Substitutions in an antibody against a RelE/ParE family toxin

The starting design was an antibody Fv that sat across two helices of its target, a type II toxin-antitoxin RelE/ParE family toxin from Acidobacteriota. Every structure here, and every gain, loss or tie in binding, was computed rather than measured.

Target: MRVVFSSAAERDVKRALDFYLDEAGAEVADDFIDCLEAKLDRIKTNPEIYRVVAKDLRRAELDRYPYSIVYRIVNKSLIRVTTVRHHKQHPDFGLRR

Starting design: VH: QVQLQQSGPELVKPGVSVKISCKASGYFFDDNPFYWVKQRPGQGLEWIGWISPSNGKTKYNEKFKGKATLTADTSSSTASMQLSSLTSEDSAVYFCARLVSSYTFYWGQGTSVTVSS VL: DIVLTQSPASLAVSLGQRATISCRASESVLRYGVNLMNWYQQKPGQPPKLLIYRASKLASGIPARFSGSGSRTDFTLTINPVEADDVATYYCQQSWGGKYTFGSGTKLEIK

Predicted starting complex, target first:
């Protein structure tokens, strides 16, 4: 089973990594990656373990970070990650302002 | 205003141990790690390891496992490195460094260790 | 472990000219669009000083005549123009995996 990231999902992860590198350092950024990859491994082992949340999209939450992997099962050998999203957009965080 | 002050130079005989300290002053978050780097005369930089003072978590370069032992004291903002079973290969300047909020490291002045018979 | 190989080991450059220093990693340091490759300057008797972080970002207080480029395994530090104060040894360094690997160093001199 292979996992590919959409361009948008790659940008999502880069944005999260840049944030943790700037605010907490490389150790936290490494832990974020470890957490992300552990969840991806769970999805690769059992792609249907997380139920569909919209159309053919499924959502898996990271264990220690407020992020979710949004993915679809493309075929028997391929999973596509479409989004890596922060659980909440809070007005006080101002990411779009 | 952020400063790292290392302990003074050490002249020691082979086979003994030495302990080097690094005290942070100014604003630091307690969970920011202390990093340790070795530099032999005329040589490059070698990473030794780091320690998180808030929980004691460590990571070591495999080359230094069994040679270096890292400890930290959050209440005094002090990290220490013990070097055991010293040989001439351990003669070097040892730097501590601490990450603050981004990839900005603040470095100590270095501690010279000279191992001679 | 990732090995960082710098070239050249030393170079001599005239004042006002361009200096180019290369760093090659044995494995990619690109993770999810982030190249965690840094460049340091070290003068004798002093600790290392950060110049460039995340391959191309200029550290606070560093003159714009220092720049970094590259991705994955091949990285370059450029000093343009070279000034007398730039006589030093330069190191690349990566920190993914919580391991802080330094390159072998490149000594810059004025000819």
């Amino acid at each position: 089973m292979r996992v590919v990231f959409s361009s948008a999902a790659e940008r999502d992860v880069k944005r999260a990594l840049d944030f943790y590198l700037d605010e907490a350092g490389a150790e936290v950024a490494d832990d974020f990656i470890d957490c992300l990859e552990a969840k991806l491994d769970r999805i690769k082992t059992n792609p249907e373990i997380y139920r569909v949340v919209a159309k053919d999209l499924r959502r898996a939450e990271l264990d220690r970070y407020p992020y979710s992997i949004v993915y679809r099962i493309v075929n028997k050998s391929l999973i596509r990650v479409t989004t890596v999203r922060h659980h909440k957009q809070h007005p006080d965080f101002g990411l779009r302002r | 205003q952020v400063q790292l002050q290392q302990s003074g130079p050490e002249l020691v005989k082979p086979g003994v141990s030495v302990k080097i300290s690094c005290k942070a002053s100014g604003y630091f978050f307690d969970d920011n790690p202390f990093y340790w780097v070795k530099q032999r005369p005329g040589q490059g930089l070698e990473w030794i390891g780091w320690i998180s003072p808030s929980n004691g978590k460590t990571k070591y370069n495999e080359k230094f496992k069994g040679k270096a032992t890292l400890t930290a004291d959050t209440s005094s903002s002090t990290a220490s490195m013990q070097l055991s079973s010293l040989t001439s290969e351990d003669s070097a300047v040892y730097f501590c460094a601490r990450l603050v909020s981004s990839y900005t490291f603040y470095w100590g002045q270095g501690t010279s260790v000279t191992v001679s018979s | 472990d990732i090995v960082l190989t710098q070239s050249p080991a030393s170079l001599a450059v005239s004042l006002g000219q361009r200096a180019t220093i290369s760093c090659r990693a044995s494995e990619s340091v690109l993770r999810y669009g982030v190249n965690l490759m840094n460049w340091y300057q070290q003068k004798p008797g002093q600790p290392p000083k950060l110049l460039i972080y995340r391959a191309s970002k200029l550290a606070s207080g560093i003159p714009a005549r220092f720049s970094g480029s590259g991705s994955r395994t091949d990285f370059t530090l450029t000093i343009n123009p070279v000034e007398a104060d730039d006589v030093a040894t330069y190191y690349c360094q990566q920190s993914w995996g919580g391991k802080y690997t330094f390159g072998s160093g490149t000594k810059l001199e004025i000819k």

Antibody residues carry a VH or VL label and are numbered sequentially along each chain; unlabelled residues belong to the target. CDR-L1 covered a hydrophobic patch, with VL Y32 nestled among F5, V13, L17, I33 and L36 and hydrogen-bonded to E37. Nearby, VL R31 formed a salt bridge with D30, and VL R54 paired with D18 and D22. The heavy chain met L21, D22 and E27, on either side of the turn between the helices. This design was the first reference, the best so far on which each mutant was built.

VL G33L: a better binder, by prediction. The CDR-L1 glycine had only grazed K14, whereas leucine lay against both E10 and K14. Long charged side chains have hydrocarbon stems, and covering these probably helped. VL R31 also gained a salt bridge to E37, although VL G98 lost a backbone hydrogen bond to D30. The mutant became the reference.

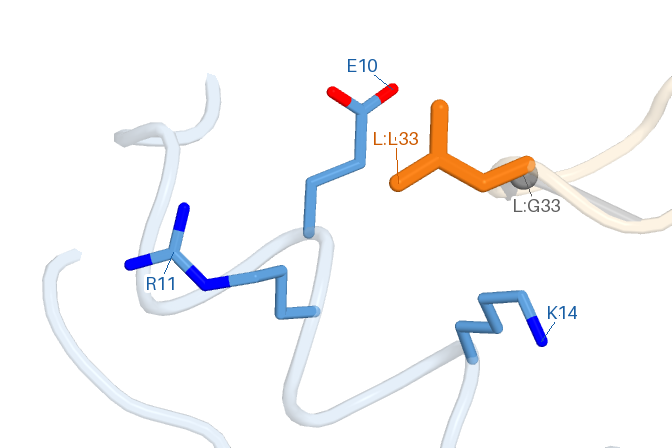
VL G33L beside E10, R11 and K14, with the old side chain in gray, the new one in orange and target residues in blue. These views use one predicted model apiece and draw its polar contacts as dashes; the text counts only contacts that most of the models share.

The VH P33H + VH S101Y variant showed far poorer predicted binding. The proline in CDR-H1 had brushed E27, and the serine in CDR-H3 had brushed D22. With both enlarged, the antibody could not be placed reliably on the target. Crowding was plausible, but neither substitution could be singled out.

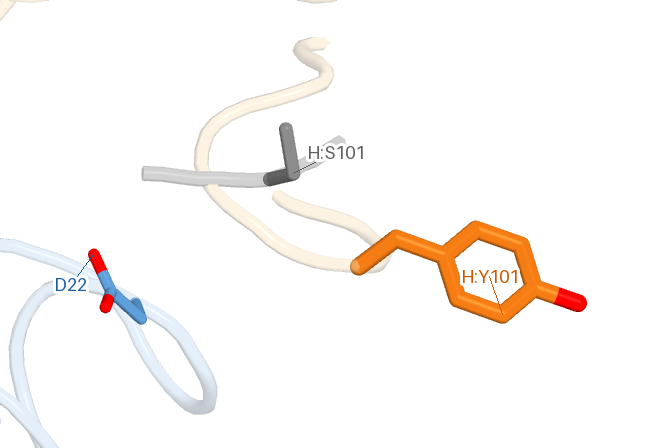
VH S101Y near target D22.

VL Y32F + VL V34F, applied to the reference, yielded a much looser binder in the model. The tyrosine had filled the hydrophobic patch and bonded to E37, while the valine had rested on K14 and L17. No dependable pose emerged. Losing the tyrosine hydroxyl, forcing a ring into the valine's place, or both could have been responsible.

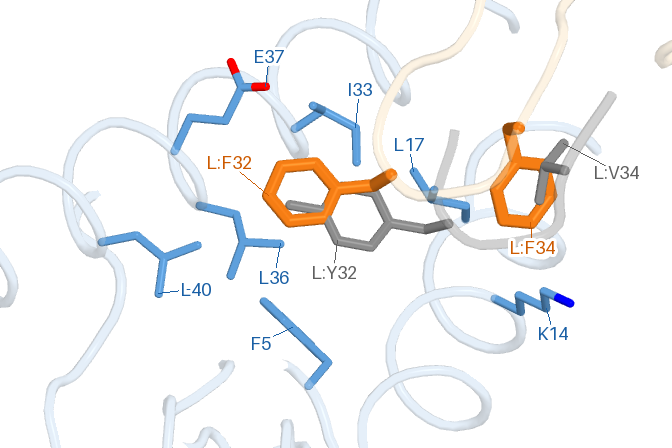
VL Y32F + VL V34F among target F5, K14, L17, I33, L36, E37 and L40.

VL G97N + VL G98V: a far worse predicted binder. In CDR-L3, VL G97 had hydrogen-bonded to D30 through its backbone, and VL G98 had lain just within reach of the same residue. The mutant's position on the target was uncertain. Valine branches close to the backbone and may have suited this loop poorly, though it was not tested alone.

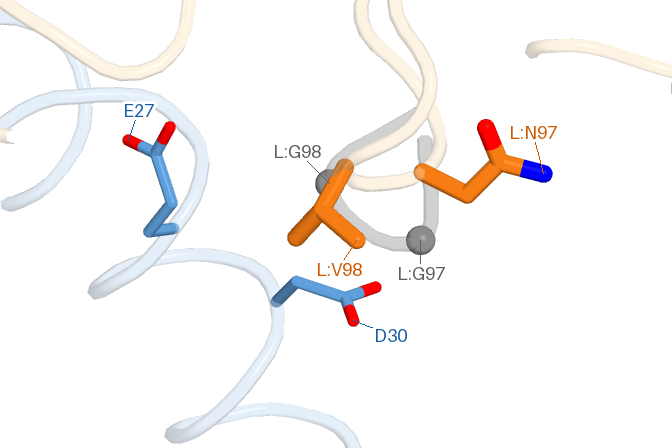
VL G97N + VL G98V laid onto the reference's pose, near target E27 and D30.

The VH S102G + VL G97R + VL G98A variant showed better computed binding. VL R97 traded the backbone bond to D30 for a salt bridge with D34, and the small VL A98 settled against E27. In CDR-H3, the serine's contacts with D22 gave way to a hydrogen bond between the two backbones. Arginine was a natural match for this acidic helix, but the gain belonged to the set, and all three were carried into the new reference.

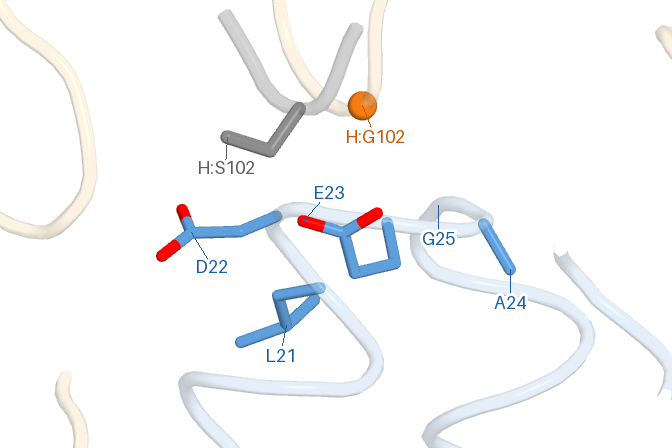
VH S102G beside target L21, D22, E23, A24 and G25.

VL L33T, made in this new reference, yielded a much looser predicted binder. Leucine by now spanned E10, R11 and K14, while the shorter, more polar threonine reached only E10. That supported the idea that covering the stems along this helix mattered, and leucine stayed.

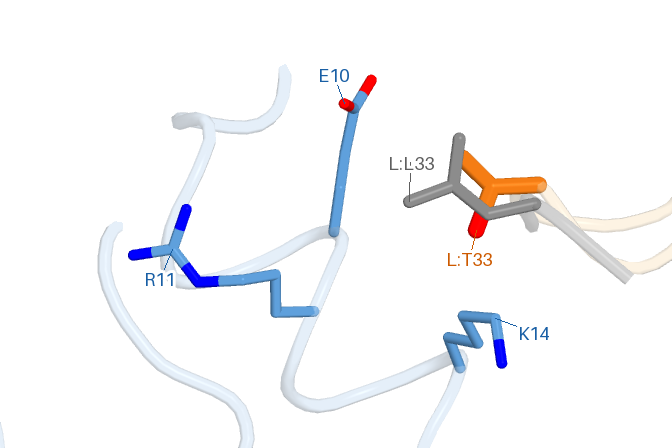
VL L33T with target E10, R11 and K14.

VH Y35M + VL S95Y: a better binder in the model. In CDR-L3, tyrosine packed against A26, which serine had scarcely reached. In CDR-H1, methionine gave up a hydrogen bond to E27 and found no lasting contact, and VL L36 slipped off L21. The added packing was the most visible explanation, but the substitutions were not separated. Both joined the reference.

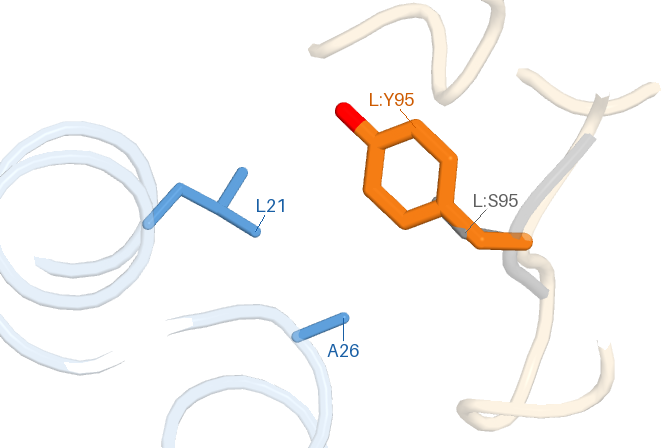
VL S95Y with target L21 and A26.

The VH L99K + VL Y95W + VL A98E variant showed much poorer modelled binding, with no trustworthy pose. Previously, the CDR-H3 leucine had skimmed A24 and G25, the tyrosine had rested on A26, and the alanine had met A26 and E27. A glutamate beside E27 could have been repelled, although the bulkier tryptophan or a partly buried lysine might also have done the damage.

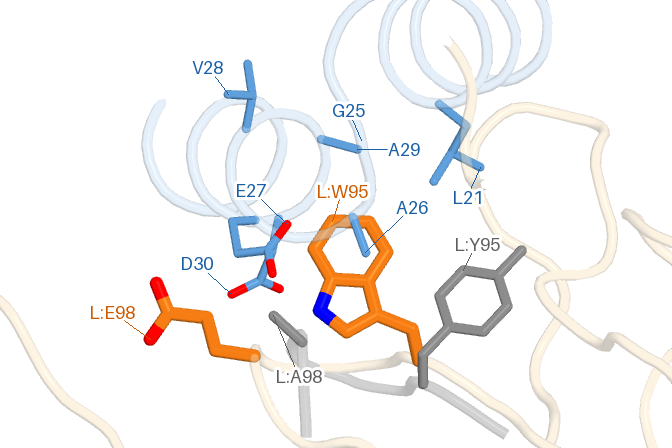
VL Y95W + VL A98E laid onto the reference's pose, near target L21 and G25 through D30.

VL L33F, applied to the reference, yielded a far looser binder by computation. The ring kept E10 but exchanged R11 and K14 for F5 and V13, and neighbouring VL Y32 lost its hydrogen bond to E37. New salt bridges, from VH K59 to E27 and VL K57 to D18, did not compensate. Like threonine, phenylalanine left R11 and K14 behind, suggesting that leucine's shape mattered beyond its hydrophobicity.

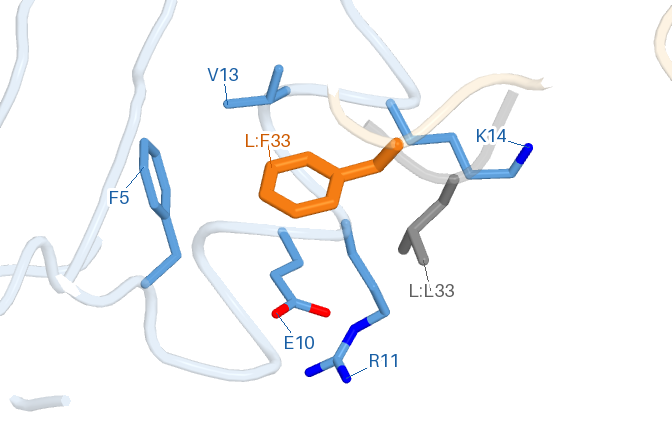
VL L33F with target F5, E10, R11, V13 and K14.

VL R31L: essentially no change in predicted binding. The CDR-L1 arginine had formed salt bridges with D30, D34 and E37 while leaning on I33. Leucine dropped those bridges, kept I33 and added L17. Exposed charges pay a price for shedding water, so the hydrophobic contact may have been a fair exchange. The reference kept its arginine.

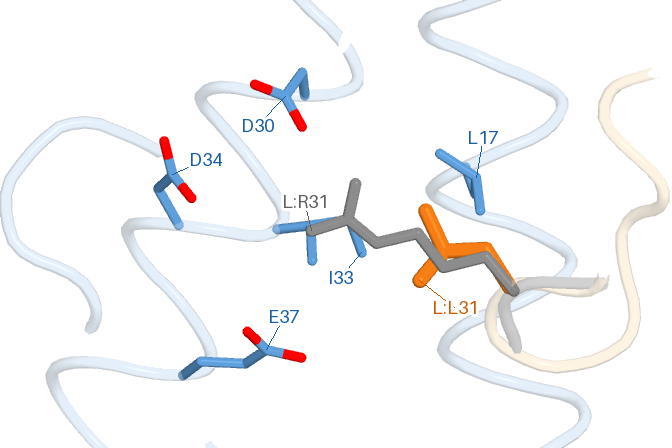
VL R31L with target L17, D30, I33, D34 and E37.

The VH S101A + VL Y100F variant showed poorer binding in the model. Alanine rested on E23 in place of serine's faint contact with D22. In CDR-L3, tyrosine had grazed A26 and E27, and phenylalanine grazed only A26. Each substitution removed a hydroxyl near acidic residues, but these small contact changes did not clearly explain the loss.

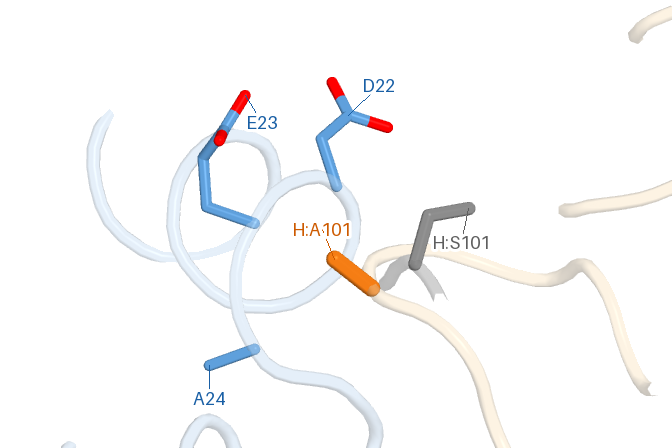
VH S101A near target D22, E23 and A24.

VL R31V + VL Y32A + VL R54M, introduced together, yielded a binder expected to be far looser. They removed the arginine serving D30, D34 and E37, the ring in the hydrophobic patch, and the CDR-L2 arginine serving D18 and D22. No reliable complex was found, and with so much removed at once, the individual costs remained unknown.

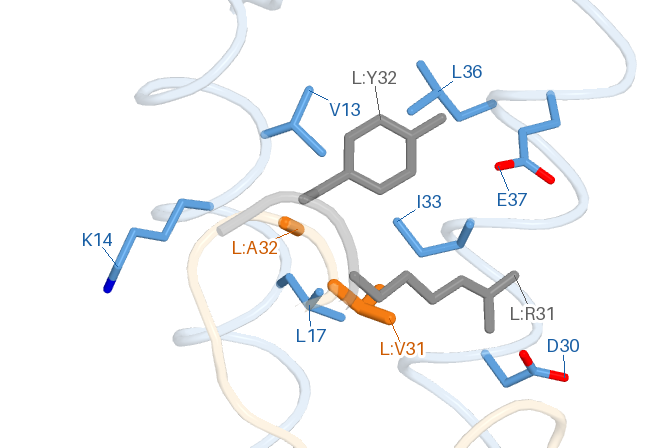
VL R31V + VL Y32A laid onto the reference's pose, with target residues including V13, L17, D30, I33 and E37.

VH P33A + VH M35Y + VH L99T: about the same computed binding. The restored tyrosine regained its hydrogen bond to E27, alanine met E27 more closely than proline had, and threonine lost leucine's light touch on A24 and G25. At D22, VH Y103 gained packing while VH G102 lost its backbone bond. Gains and losses may have cancelled, and the reference stood.

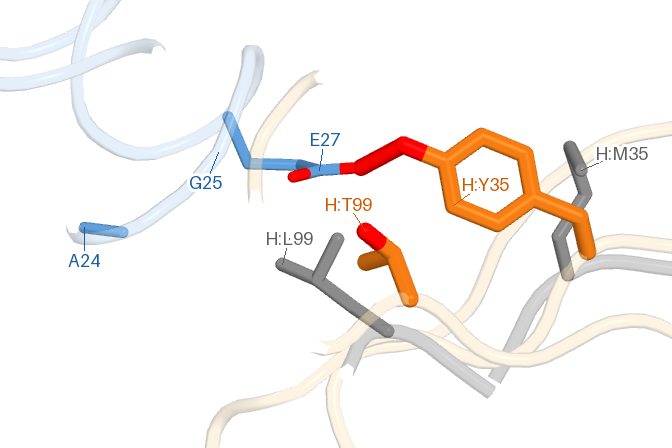
VH M35Y + VH L99T near target A24, G25 and E27.

The VH P33A + VL R31L variant showed roughly unchanged predicted binding and was not kept. Leucine again replaced the arginine's salt bridges with a contact to L17, retaining I33, while alanine only brushed E27, as proline had. VL Y32 lost its hydrogen bond to E37, which suggested that this bond was dispensable in some settings.

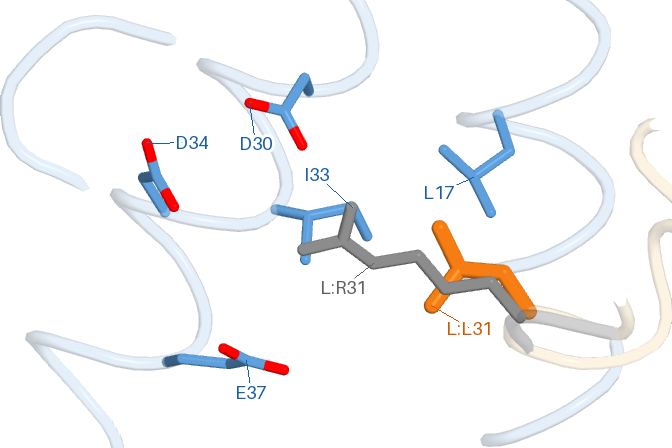
VL R31L beside target L17, D30, I33, D34 and E37.

VH P33A + VL R31F + VL Y100M, applied to the reference, yielded a much looser modelled binder with no well-defined pose. The substitutions replaced the salt-bridging arginine and two residues in light contact around A26 and E27. Since the same alanine had just been tolerated, suspicion fell on the rigid phenylalanine or the loss of the CDR-L3 ring.

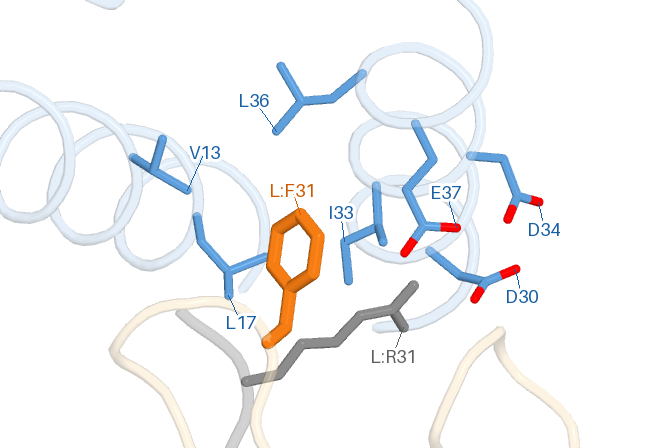
VL R31F with target V13, L17, D30, I33, D34, L36 and E37.

VH P33N + VL Y32L + VL L33P: a far worse binder, as predicted by the model, and one whose new contacts could not be established. Besides altering the marginal contact with E27, this mutant replaced both the ring in the hydrophobic patch and the leucine along E10, R11 and K14. Proline may also have distorted the CDR-L1 backbone.

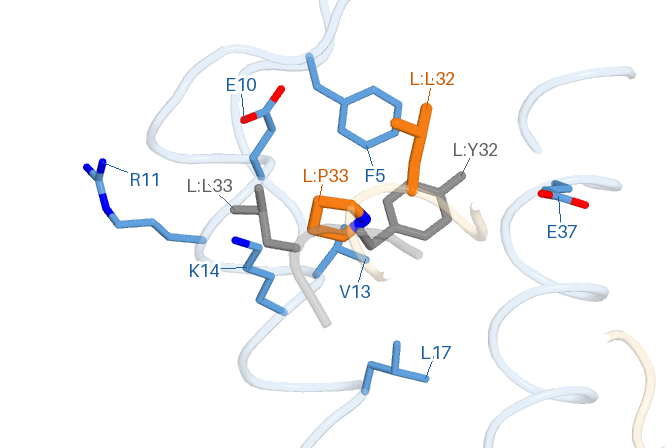
VL Y32L + VL L33P with target F5, E10, R11, V13, K14, L17 and E37.

The VH P33A variant showed poorer computed binding. Proline's glancing contact with E27 disappeared, and alanine made no consistent replacement. So small a change hardly explained the result. Proline may have helped shape CDR-H1, but any such benefit depended on context, since two combinations containing this alanine had matched the reference.

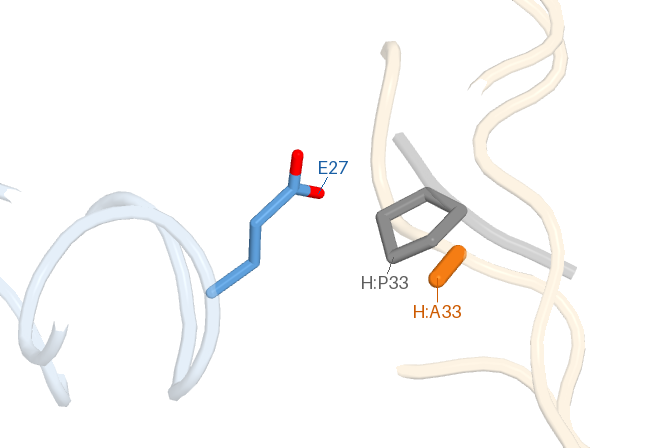
VH P33A near target E27.

The best design overall therefore carried VH Y35M + VH S102G + VL G33L + VL S95Y + VL G97R + VL G98A. It was predicted to bind far better than the starting design, with a confidently modelled interface.

Final design: VH: QVQLQQSGPELVKPGVSVKISCKASGYFFDDNPFMWVKQRPGQGLEWIGWISPSNGKTKYNEKFKGKATLTADTSSSTASMQLSSLTSEDSAVYFCARLVSGYTFYWGQGTSVTVSS VL: DIVLTQSPASLAVSLGQRATISCRASESVLRYLVNLMNWYQQKPGQPPKLLIYRASKLASGIPARFSGSGSRTDFTLTINPVEADDVATYYCQQYWRAKYTFGSGTKLEIK

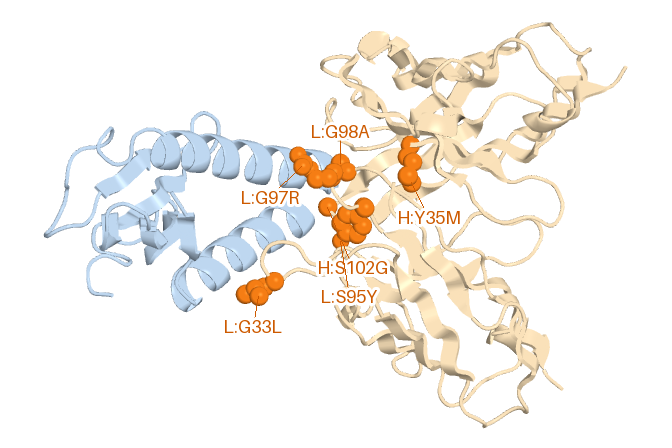
The whole final complex, with the target in pale blue, the binder in pale orange and side chains that differ from the start as orange spheres.

The predictions favored an interface carried mainly by the light chain. At its heart were tyrosine at VL 32, filling the patch of F5, V13, I33 and L36, leucine at VL 33 along E10, R11 and K14, and compact valine at VL 34 against K14 and L17. Arginines at VL 31, 54 and 97 met the surrounding acidic residues, although leucine served about equally at VL 31. Near the turn, the favored combinations included tyrosine at VL 95, alanine at VL 98 and glycine at VH 102, with no need for a hydrogen bond from VH 35.

The clearest things to avoid, each tested alone, were threonine or phenylalanine at VL 33 and, less severely, alanine at VH 33. On the weaker evidence of combined substitutions, the predictions also disfavored removing the VL 32 tyrosine, putting valine or an acid at VL 98 beside E27, and adding bulky rings where the heavy chain only skimmed the target.